How can a helix grip a surface where greasy and charged side chains sit close together? That was the problem posed by this site on an Ssb-like OB-fold single-stranded DNA binding protein from the TACK group. Its strands displayed valines and aromatic rings among arginines, glutamates and hydroxyl groups, and covering such a surface displaces water that the polar groups would otherwise keep.

The target sequence: MKINELKSGMRRIECQGKIIDIGEVRDVMTKFGETSRVATATLEDESGTIKLSLWNETIDNVKVNDTVKIENGYVTSFREEVQLNSGRYGKLTVIE

The starting minibinder, 87 residues long: HLSKKDKKILRKIDRIFDREMKIIRKLIKRLKKNPSARLAQIILNALDSLQRTIFRKSKTLSKKGKRIADNLDYQVEIAKGEVFDAQ

In silico complex, binder last:
Amino acid sequence: MKINELKSGMRRIECQGKIIDIGEVRDVMTKFGETSRVATATLEDESGTIKLSLWNETIDNVKVNDTVKIENGYVTSFREEVQLNSGRYGKLTVIE
Amino acid sequence: HLSKKDKKILRKIDRIFDREMKIIRKLIKRLKKNPSARLAQIILNALDSLQRTIFRKSKTLSKKGKRIADNLDYQVEIAKGEVFDAQ
């Protein structure tokens, strides 16, 4: 799918694009002591851009200018912006 | 250092978060046991509403206060992931 077609609530998304920016890595801790790391990247294709949430080890596996493919992704609304996620069962692969 | 104003706002946000997330976690357990598109949408709508409430109540927080509220926002995002994963 092209980025401009993605809307909140969509799941099982297959999407490909270039990482043009990666934001600050932030720690998220629950009240039970569980931690996750998150960074918000920007993914670009010929149709536009979307915010891409990178979680945990995925943050370490991508760099700005990498081309990535997301499989079995989902789209959420976060702070009035759509965001693409790969989730636990989705896959993000660097292809260039 | 958090102001008295920030502390009041954050306590209110924390109470709302805890209350709503207790309900939502029970619904997620139900969804994991018996997947349902309707239940998943109900849960996602509740999570979106909670996140909107946190955002609205966070507007006047200091930078430090907003960073604390953001942690709750990201916990809501994690819960959304659990809902999508359960389908």
């Amino acid at each position: 799918m092209k980025i401009n077609e993605l809307k909140s609530g969509m799941r099982r998304i297959e999407c490909q694009g270039k990482i043009i920016d990666i934001g600050e890595v932030r720690d998220v801790m629950t009240k039970f002591g569980e931690t996750s790391r998150v960074a918000t990247a920007t993914l670009e294709d010929e149709s536009g851009t979307i915010k891409l949430s990178l979680w945990n080890e995925t943050i370490d596996n991508v760099k700005v200018n990498d081309t990535v493919k997301i499989e079995n992704g989902y789209v959420t609304s976060f702070r009035e912006e759509v965001q693409l996620n790969s989730g636990r069962y989705g896959k993000l692969t660097v292809i260039e | 250092h958090l102001s008295k104003k920030d502390k009041k706002i954050l306590r209110k946000i924390d109470r709302i978060f805890d209350r709503e997330m207790k309900i939502i976690r029970k619904l997620i357990k139900r969804l994991k046991k018996n997947p349902s598109a309707r239940l998943a949408q109900i849960i996602l709508n509740a999570l979106d509403s909670l996140q909107r409430t946190i955002f609205r109540k966070s507007k006047t927080l200091s930078k430090k206060g907003k960073r604390i509220a953001d942690n709750l926002d990201y916990q809501v995002e994690i819960a959304k992931g659990e809902v999508f994963d359960a389908q």

Every structure and outcome here was computed, so the rankings reflect predicted interfaces and no measurement of affinity.

At the start, the binder's third helix made most of the contacts. Its Tyr74 lay against target Arg26, Val28, Val38 and Phe78, its Glu77 hydrogen-bonded to target Thr76, and its Ile78 rested on target Trp55. From the first helix, Asp14 and Asp18 formed salt bridges with target Lys31.

The first design combined R25V and E77D and ranked far worse than the start. The binder could no longer be placed reliably on the target. Binder Arg25 had only grazed target Phe32, whereas Glu77 had engaged target Thr76 and Phe78. Aspartate keeps the charge but is a carbon shorter, so lost reach was a plausible cause, though the two changes were not separated.

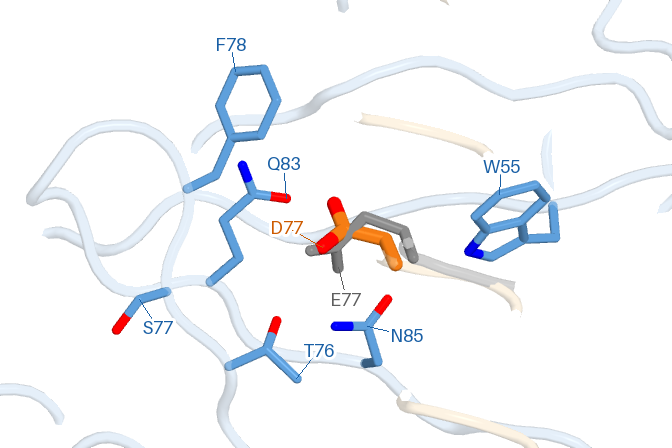
E77D, with the old side chain in gray, the new one in orange, and target residues including Thr76 and Phe78 in blue. Throughout, dashed lines are the polar contacts of just the one model drawn; the text follows the consensus of the predictions, so the two can differ.

Q51D, in the second helix, came out ahead in the prediction and became the running best. The glutamine had merely brushed target Ser77 and Phe78, while the aspartate settled against Phe78 and hydrogen-bonded to the backbone of target Arg79. Binder Phe55 also gained contact with target Arg79 and Glu80, and binder Arg56 formed a salt bridge with that glutamate. A shorter hydrogen-bond acceptor may have let this helix approach the target loop.

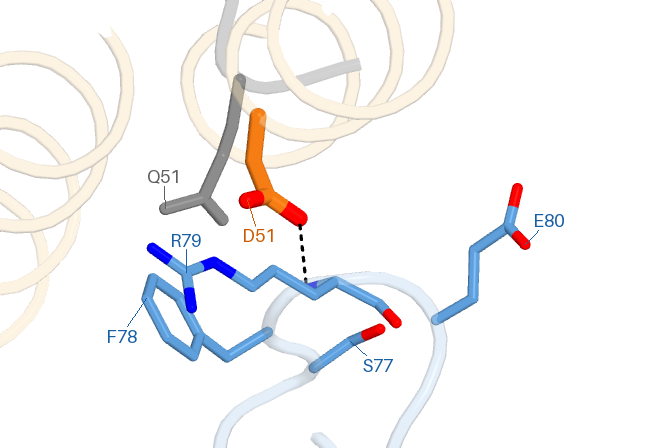
Q51D beside target Ser77, Phe78, Arg79 and Glu80.

D70E with Q87Y was favored by the calculation, and both were carried forward. In the third helix, Asp70 had been bridging target Arg26 and Arg79; glutamate kept the first salt bridge and lay against the second arginine. At the binder's tail, Tyr87 retained the glutamine's contact with target Arg11 and added a backbone hydrogen bond. Either change could have supplied the gain.

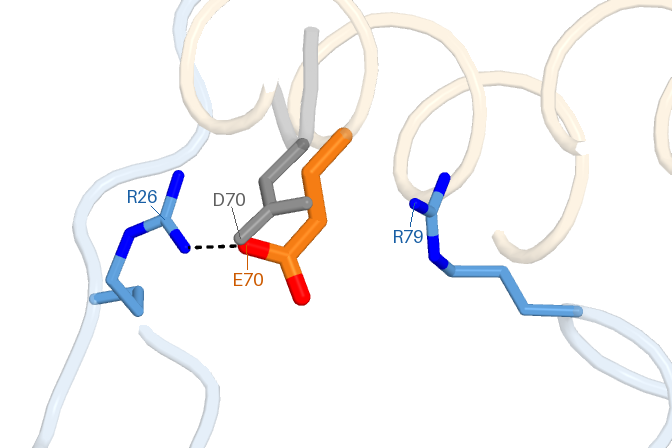
D70E with target Arg26 and Arg79.

D73L, in the third helix, was predicted to be harmless but no improvement, and was not kept. Leucine touched target Phe78 and Arg79 as aspartate had, but gave up the salt bridge to Arg79, which also lost contact with binder Glu70. Perhaps the extra nonpolar surface offset those losses.

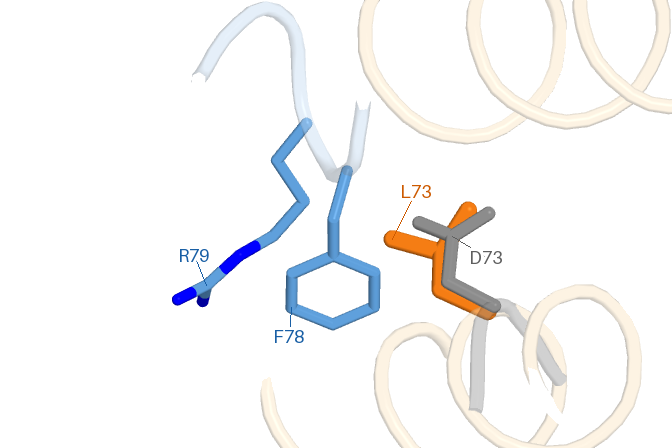
D73L next to target Phe78 and Arg79.

A design carrying F55E, R67A, D73E and Y74L came out behind the running best. Binder Arg67 had formed a salt bridge with target Glu24 and a backbone hydrogen bond with target Arg26, and alanine kept neither. Binder Leu74 still met target Val28 and Val38 but missed Phe78. The binder's Glu55 lost touch with target Glu80, while its Glu73 preserved the bridge to target Arg79. Any of the losses could have mattered.

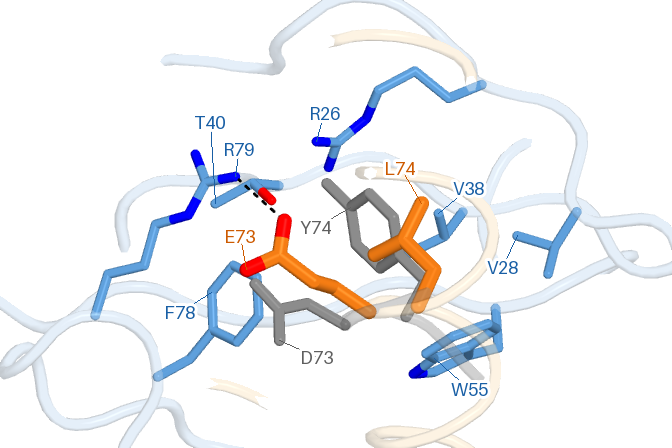
Y74L and D73E with target residues including Val28, Val38, Phe78 and Arg79.

Together, D48N, R56H, E77W and G81V were strongly disfavored. Binder Trp77 spread over a patch including target Trp55 and Phe78, but sacrificed the glutamate's hydrogen bonds to target Thr76 and Asn85. In the second helix, His56 swapped a salt bridge with target Glu80 for a hydrogen bond, and Asn48 gained one to target Ser77. Binder Val81 remained on the margin. Burying polar groups under a bulky ring was one possible cost.

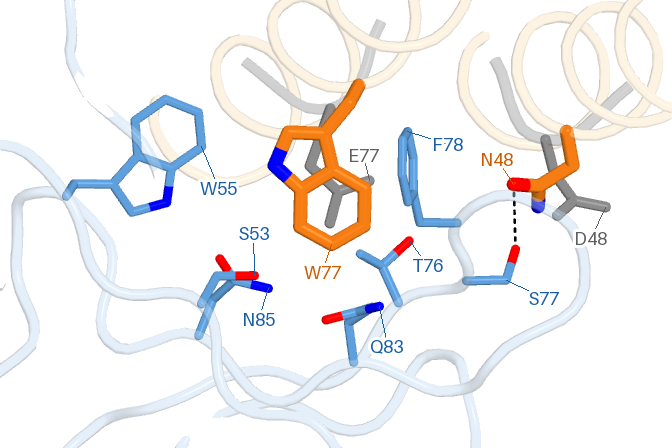
E77W and D48N among target residues including Trp55, Thr76, Ser77 and Asn85.

F84G paired with Y87F came out far behind. Binder Phe84 had covered the target's Gly9, Arg11 and Tyr74, and glycine made no lasting contact there. Binder Phe87 stayed against target Arg11 without the backbone hydrogen bond, and binder Glu77 let go of target Thr76. Glycine both removes a ring and tends to loosen a helix, making it the likelier, though unproven, culprit.

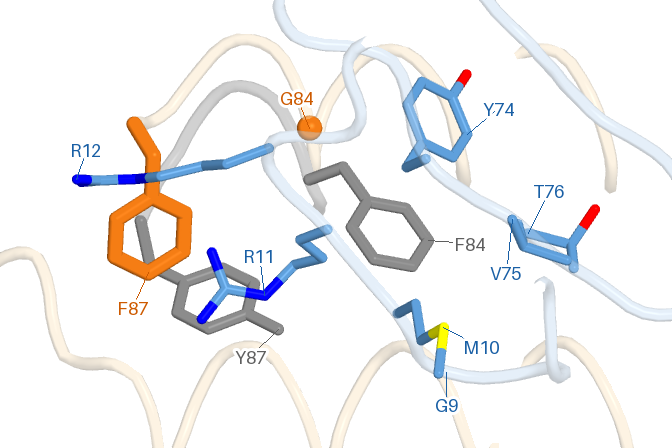
F84G and Y87F near the target's Gly9, Arg11 and Tyr74.

D48N with E77Q ranked about level, leaving the running best in place. Binder Asn48, like the aspartate, only skimmed target Ser77. Binder Gln77 kept the hydrogen bond to target Thr76 and the contact with target Phe78, though not the bond to target Asn85. This suggested that length and hydrogen bonding counted for more than charge at position 77.

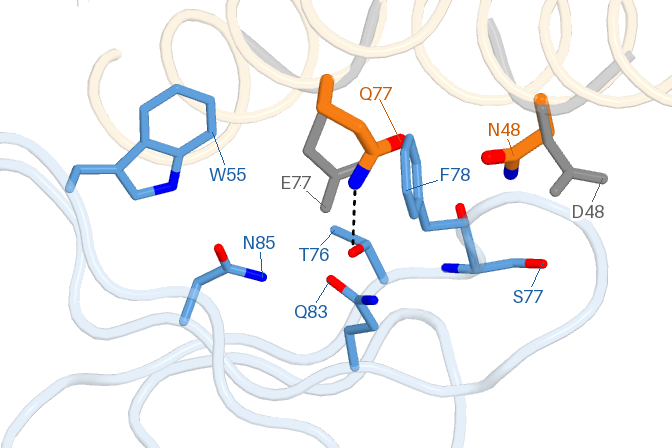
E77Q and D48N with target residues including Thr76, Ser77, Phe78 and Asn85.

The combination of D18Q, E70G, D73W and Y87D was expected to hurt badly. It yielded no trustworthy model of the complex, so new contacts could not be read. The three replaced acids had formed salt bridges with target Lys31, Arg26 and Arg79, and removing them together may have left that basic surface with too few partners.

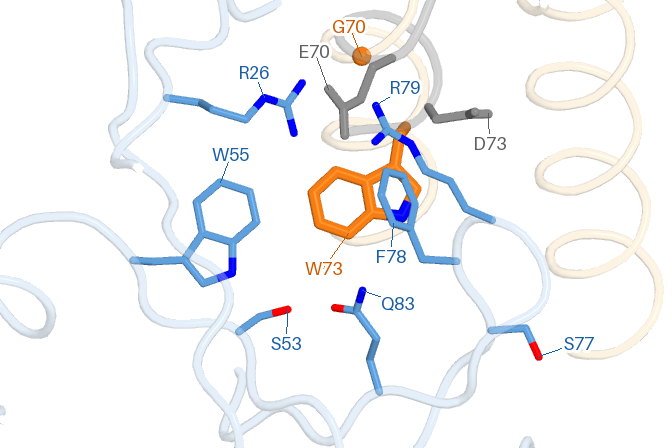
D73W and E70G with target residues including Arg26, Trp55, Phe78 and Arg79.

F55Y made little difference to the ranking and was left behind. From the second helix, either ring leaned on target Arg79 and Glu80, so the added hydroxyl apparently found nothing useful to do.

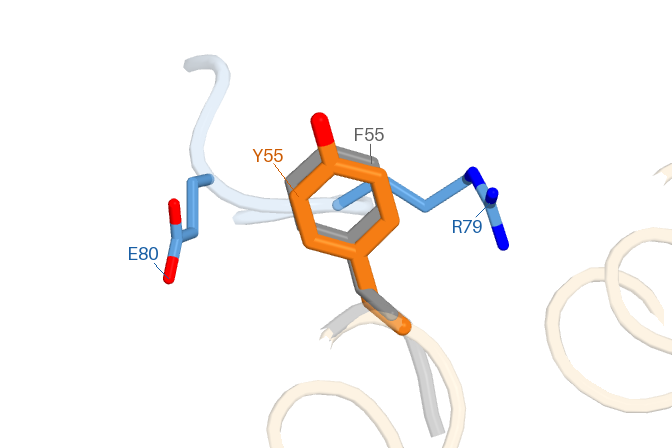
F55Y alongside target Arg79 and Glu80.

D14Y and Q75Y were jointly predicted to be very harmful, and the binder's position became uncertain. Binder Asp14 had paired with target Lys31, while binder Gln75 had hydrogen-bonded to the backbone of target Met29 and touched the neighboring Thr30. Tyrosine cannot replace the charge at the first position and may have been too bulky at the second.

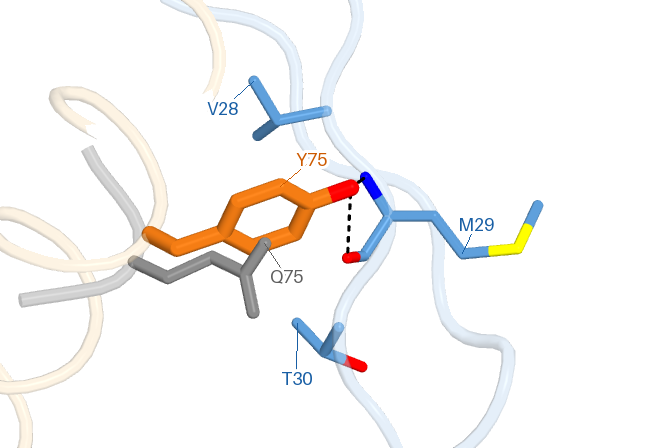
Q75Y beside target Val28, Met29 and Thr30.

With F55E, E70W, N71Y and K80A, the design ranked far worse and gave no dependable binding arrangement. The changes removed the ring that met target Arg79 and Glu80, the acid paired with target Arg26, and the lysine bonded to the backbone of target Ser77. They also put a large ring where binder Asn71 had lightly touched the target strand from Arg26 to Met29. No single cause could be identified.

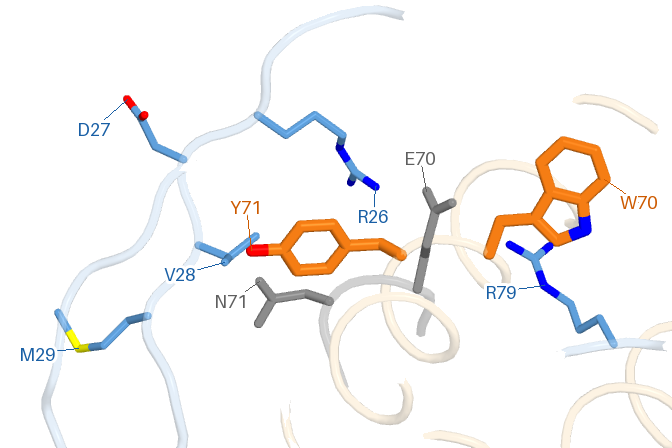
N71Y and E70W near target Arg26, Asp27, Val28, Met29 and Arg79.

On its own, E70G was disfavored by the calculation. Glycine lost the salt bridge to target Arg26 and hardly reached target Arg79, and nearby binder Arg67 lost its bridge to target Glu24. This isolated change suggested that the glutamate both matched a positive patch and helped hold its neighbors in position, although glycine's flexibility may also have contributed.

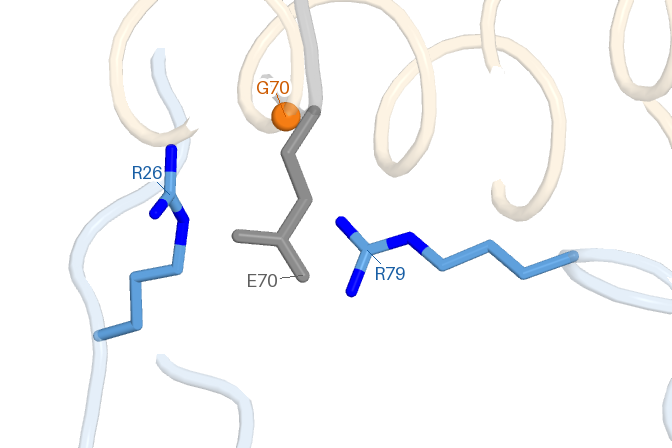
E70G with target Arg26 and Arg79.

R56E plus I78K ranked worse than the running best. Binder Glu56 put a negative charge beside target Glu80, where arginine had made a salt bridge. Binder Lys78 kept the isoleucine's contact with target Trp55 and added a hydrogen bond to target Ser36. Charge repulsion was a natural explanation, but partly burying a lysine could also have been costly.

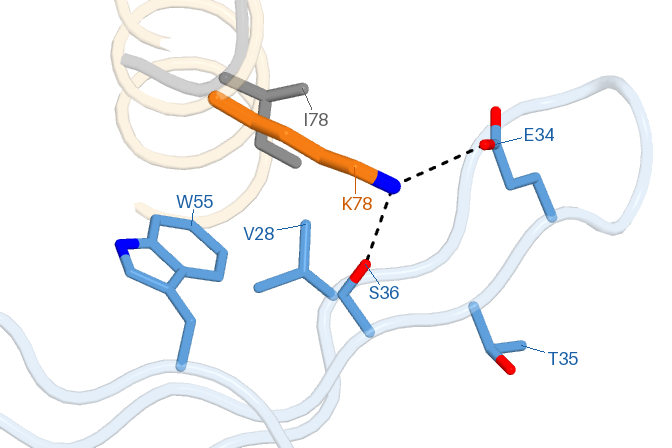
I78K with target residues including Val28, Ser36 and Trp55.

Introducing D73F and K80F put the design far behind in the prediction. Both rings found surfaces to lie on, but binder Phe73 lost the salt bridge to target Arg79, and binder Phe80 lost the hydrogen bond to the backbone of target Ser77. Farther off, binder Gln75 came away from target Met29 and Thr30. Since D73L had shed the same salt bridge harmlessly, ring bulk or the missing lysine seemed the more likely cause.

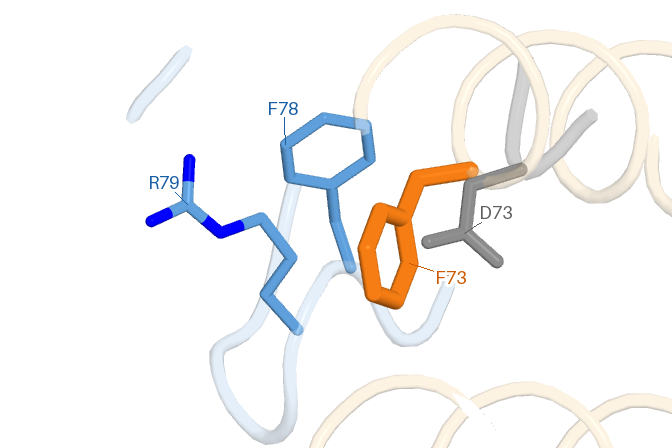
D73F next to target Phe78 and Arg79.

K64A was neutral in the calculation and was not adopted. Neither lysine nor alanine at this third-helix position made a persistent contact with the target, consistent with a place outside the interface.

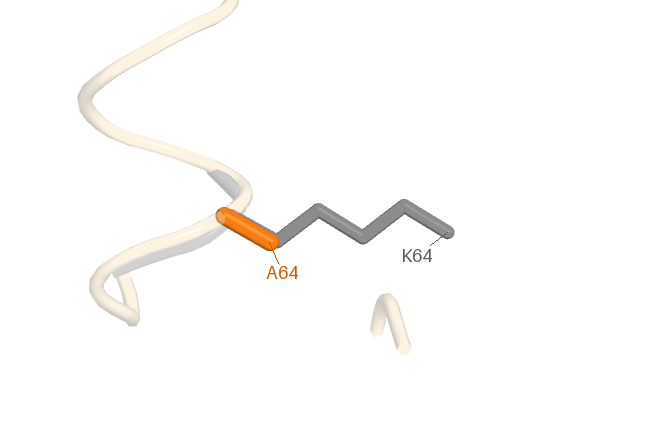
K64A, with no target residue close enough to be drawn.

A design with K8R, K32R, P35F and L47A ranked better and became the running best. These binder positions, in the first two helices and the loop between them, had no steady contact with the target before or after. Elsewhere, binder Phe84 lost touch with target Gly9, and binder Tyr87 lost its backbone hydrogen bond with target Arg11. The contacts did not explain the improvement.

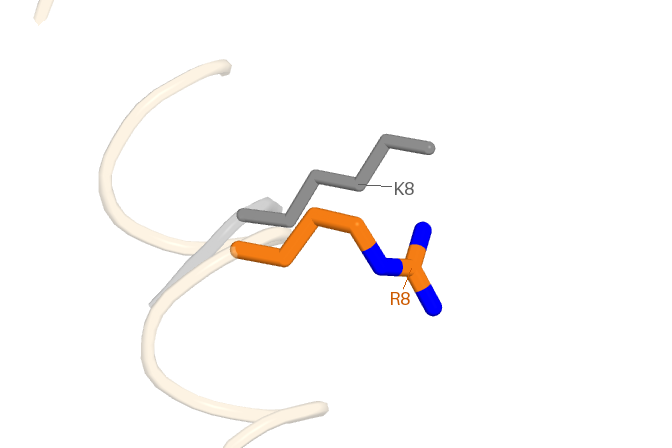
K8R, with no target residue near enough to appear.

That design was the best overall and ranked far above the start, carrying K8R, K32R, P35F, L47A, Q51D, D70E and Q87Y.

Its sequence: HLSKKDKRILRKIDRIFDREMKIIRKLIKRLRKNFSARLAQIILNAADSLDRTIFRKSKTLSKKGKRIAENLDYQVEIAKGEVFDAY

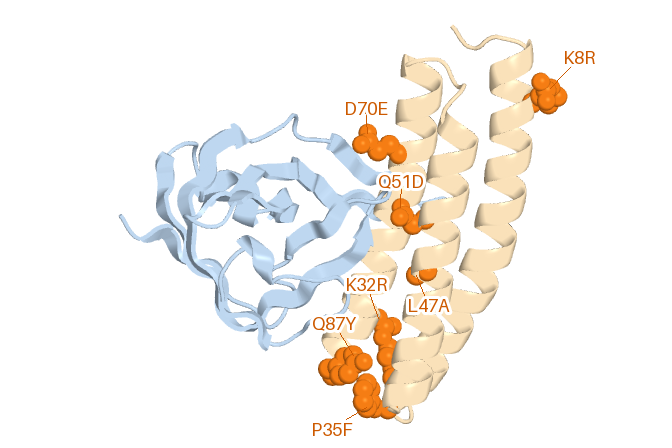
The whole final complex, with the target in pale blue, the binder in pale orange and the side chains that differ from the start as orange spheres.

For this target, the predictions favored a helix with a hydrophobic center and well-placed polar groups around it. In the best design, binder Tyr74 and Ile78 covered the patch formed by target Val28, Val38, Trp55 and Phe78, while binder Phe84 and Tyr87 laid rings against target Arg11. Binder position 70 was best served by an acid facing target Arg26, and position 77 by glutamate or glutamine reaching target Thr76. Binder Gln75 and Lys80 bonded to the target's backbone, and the binder's Asp18, Arg56 and Arg67 met opposite charges. The clearest single gain came from a short acid at binder position 51, beside the backbone of target Arg79.

The calculations tolerated leucine at binder position 73 and either phenylalanine or tyrosine at 55. They disfavored glycine at 70, as well as designs that replaced the third helix's polar contacts with large rings, shortened Glu77, stripped the rings from 74 or 84, or set an acid against target Glu80. Apart from the glycine at 70, those warnings came from combined changes, so they marked patterns to avoid more firmly than individual residues.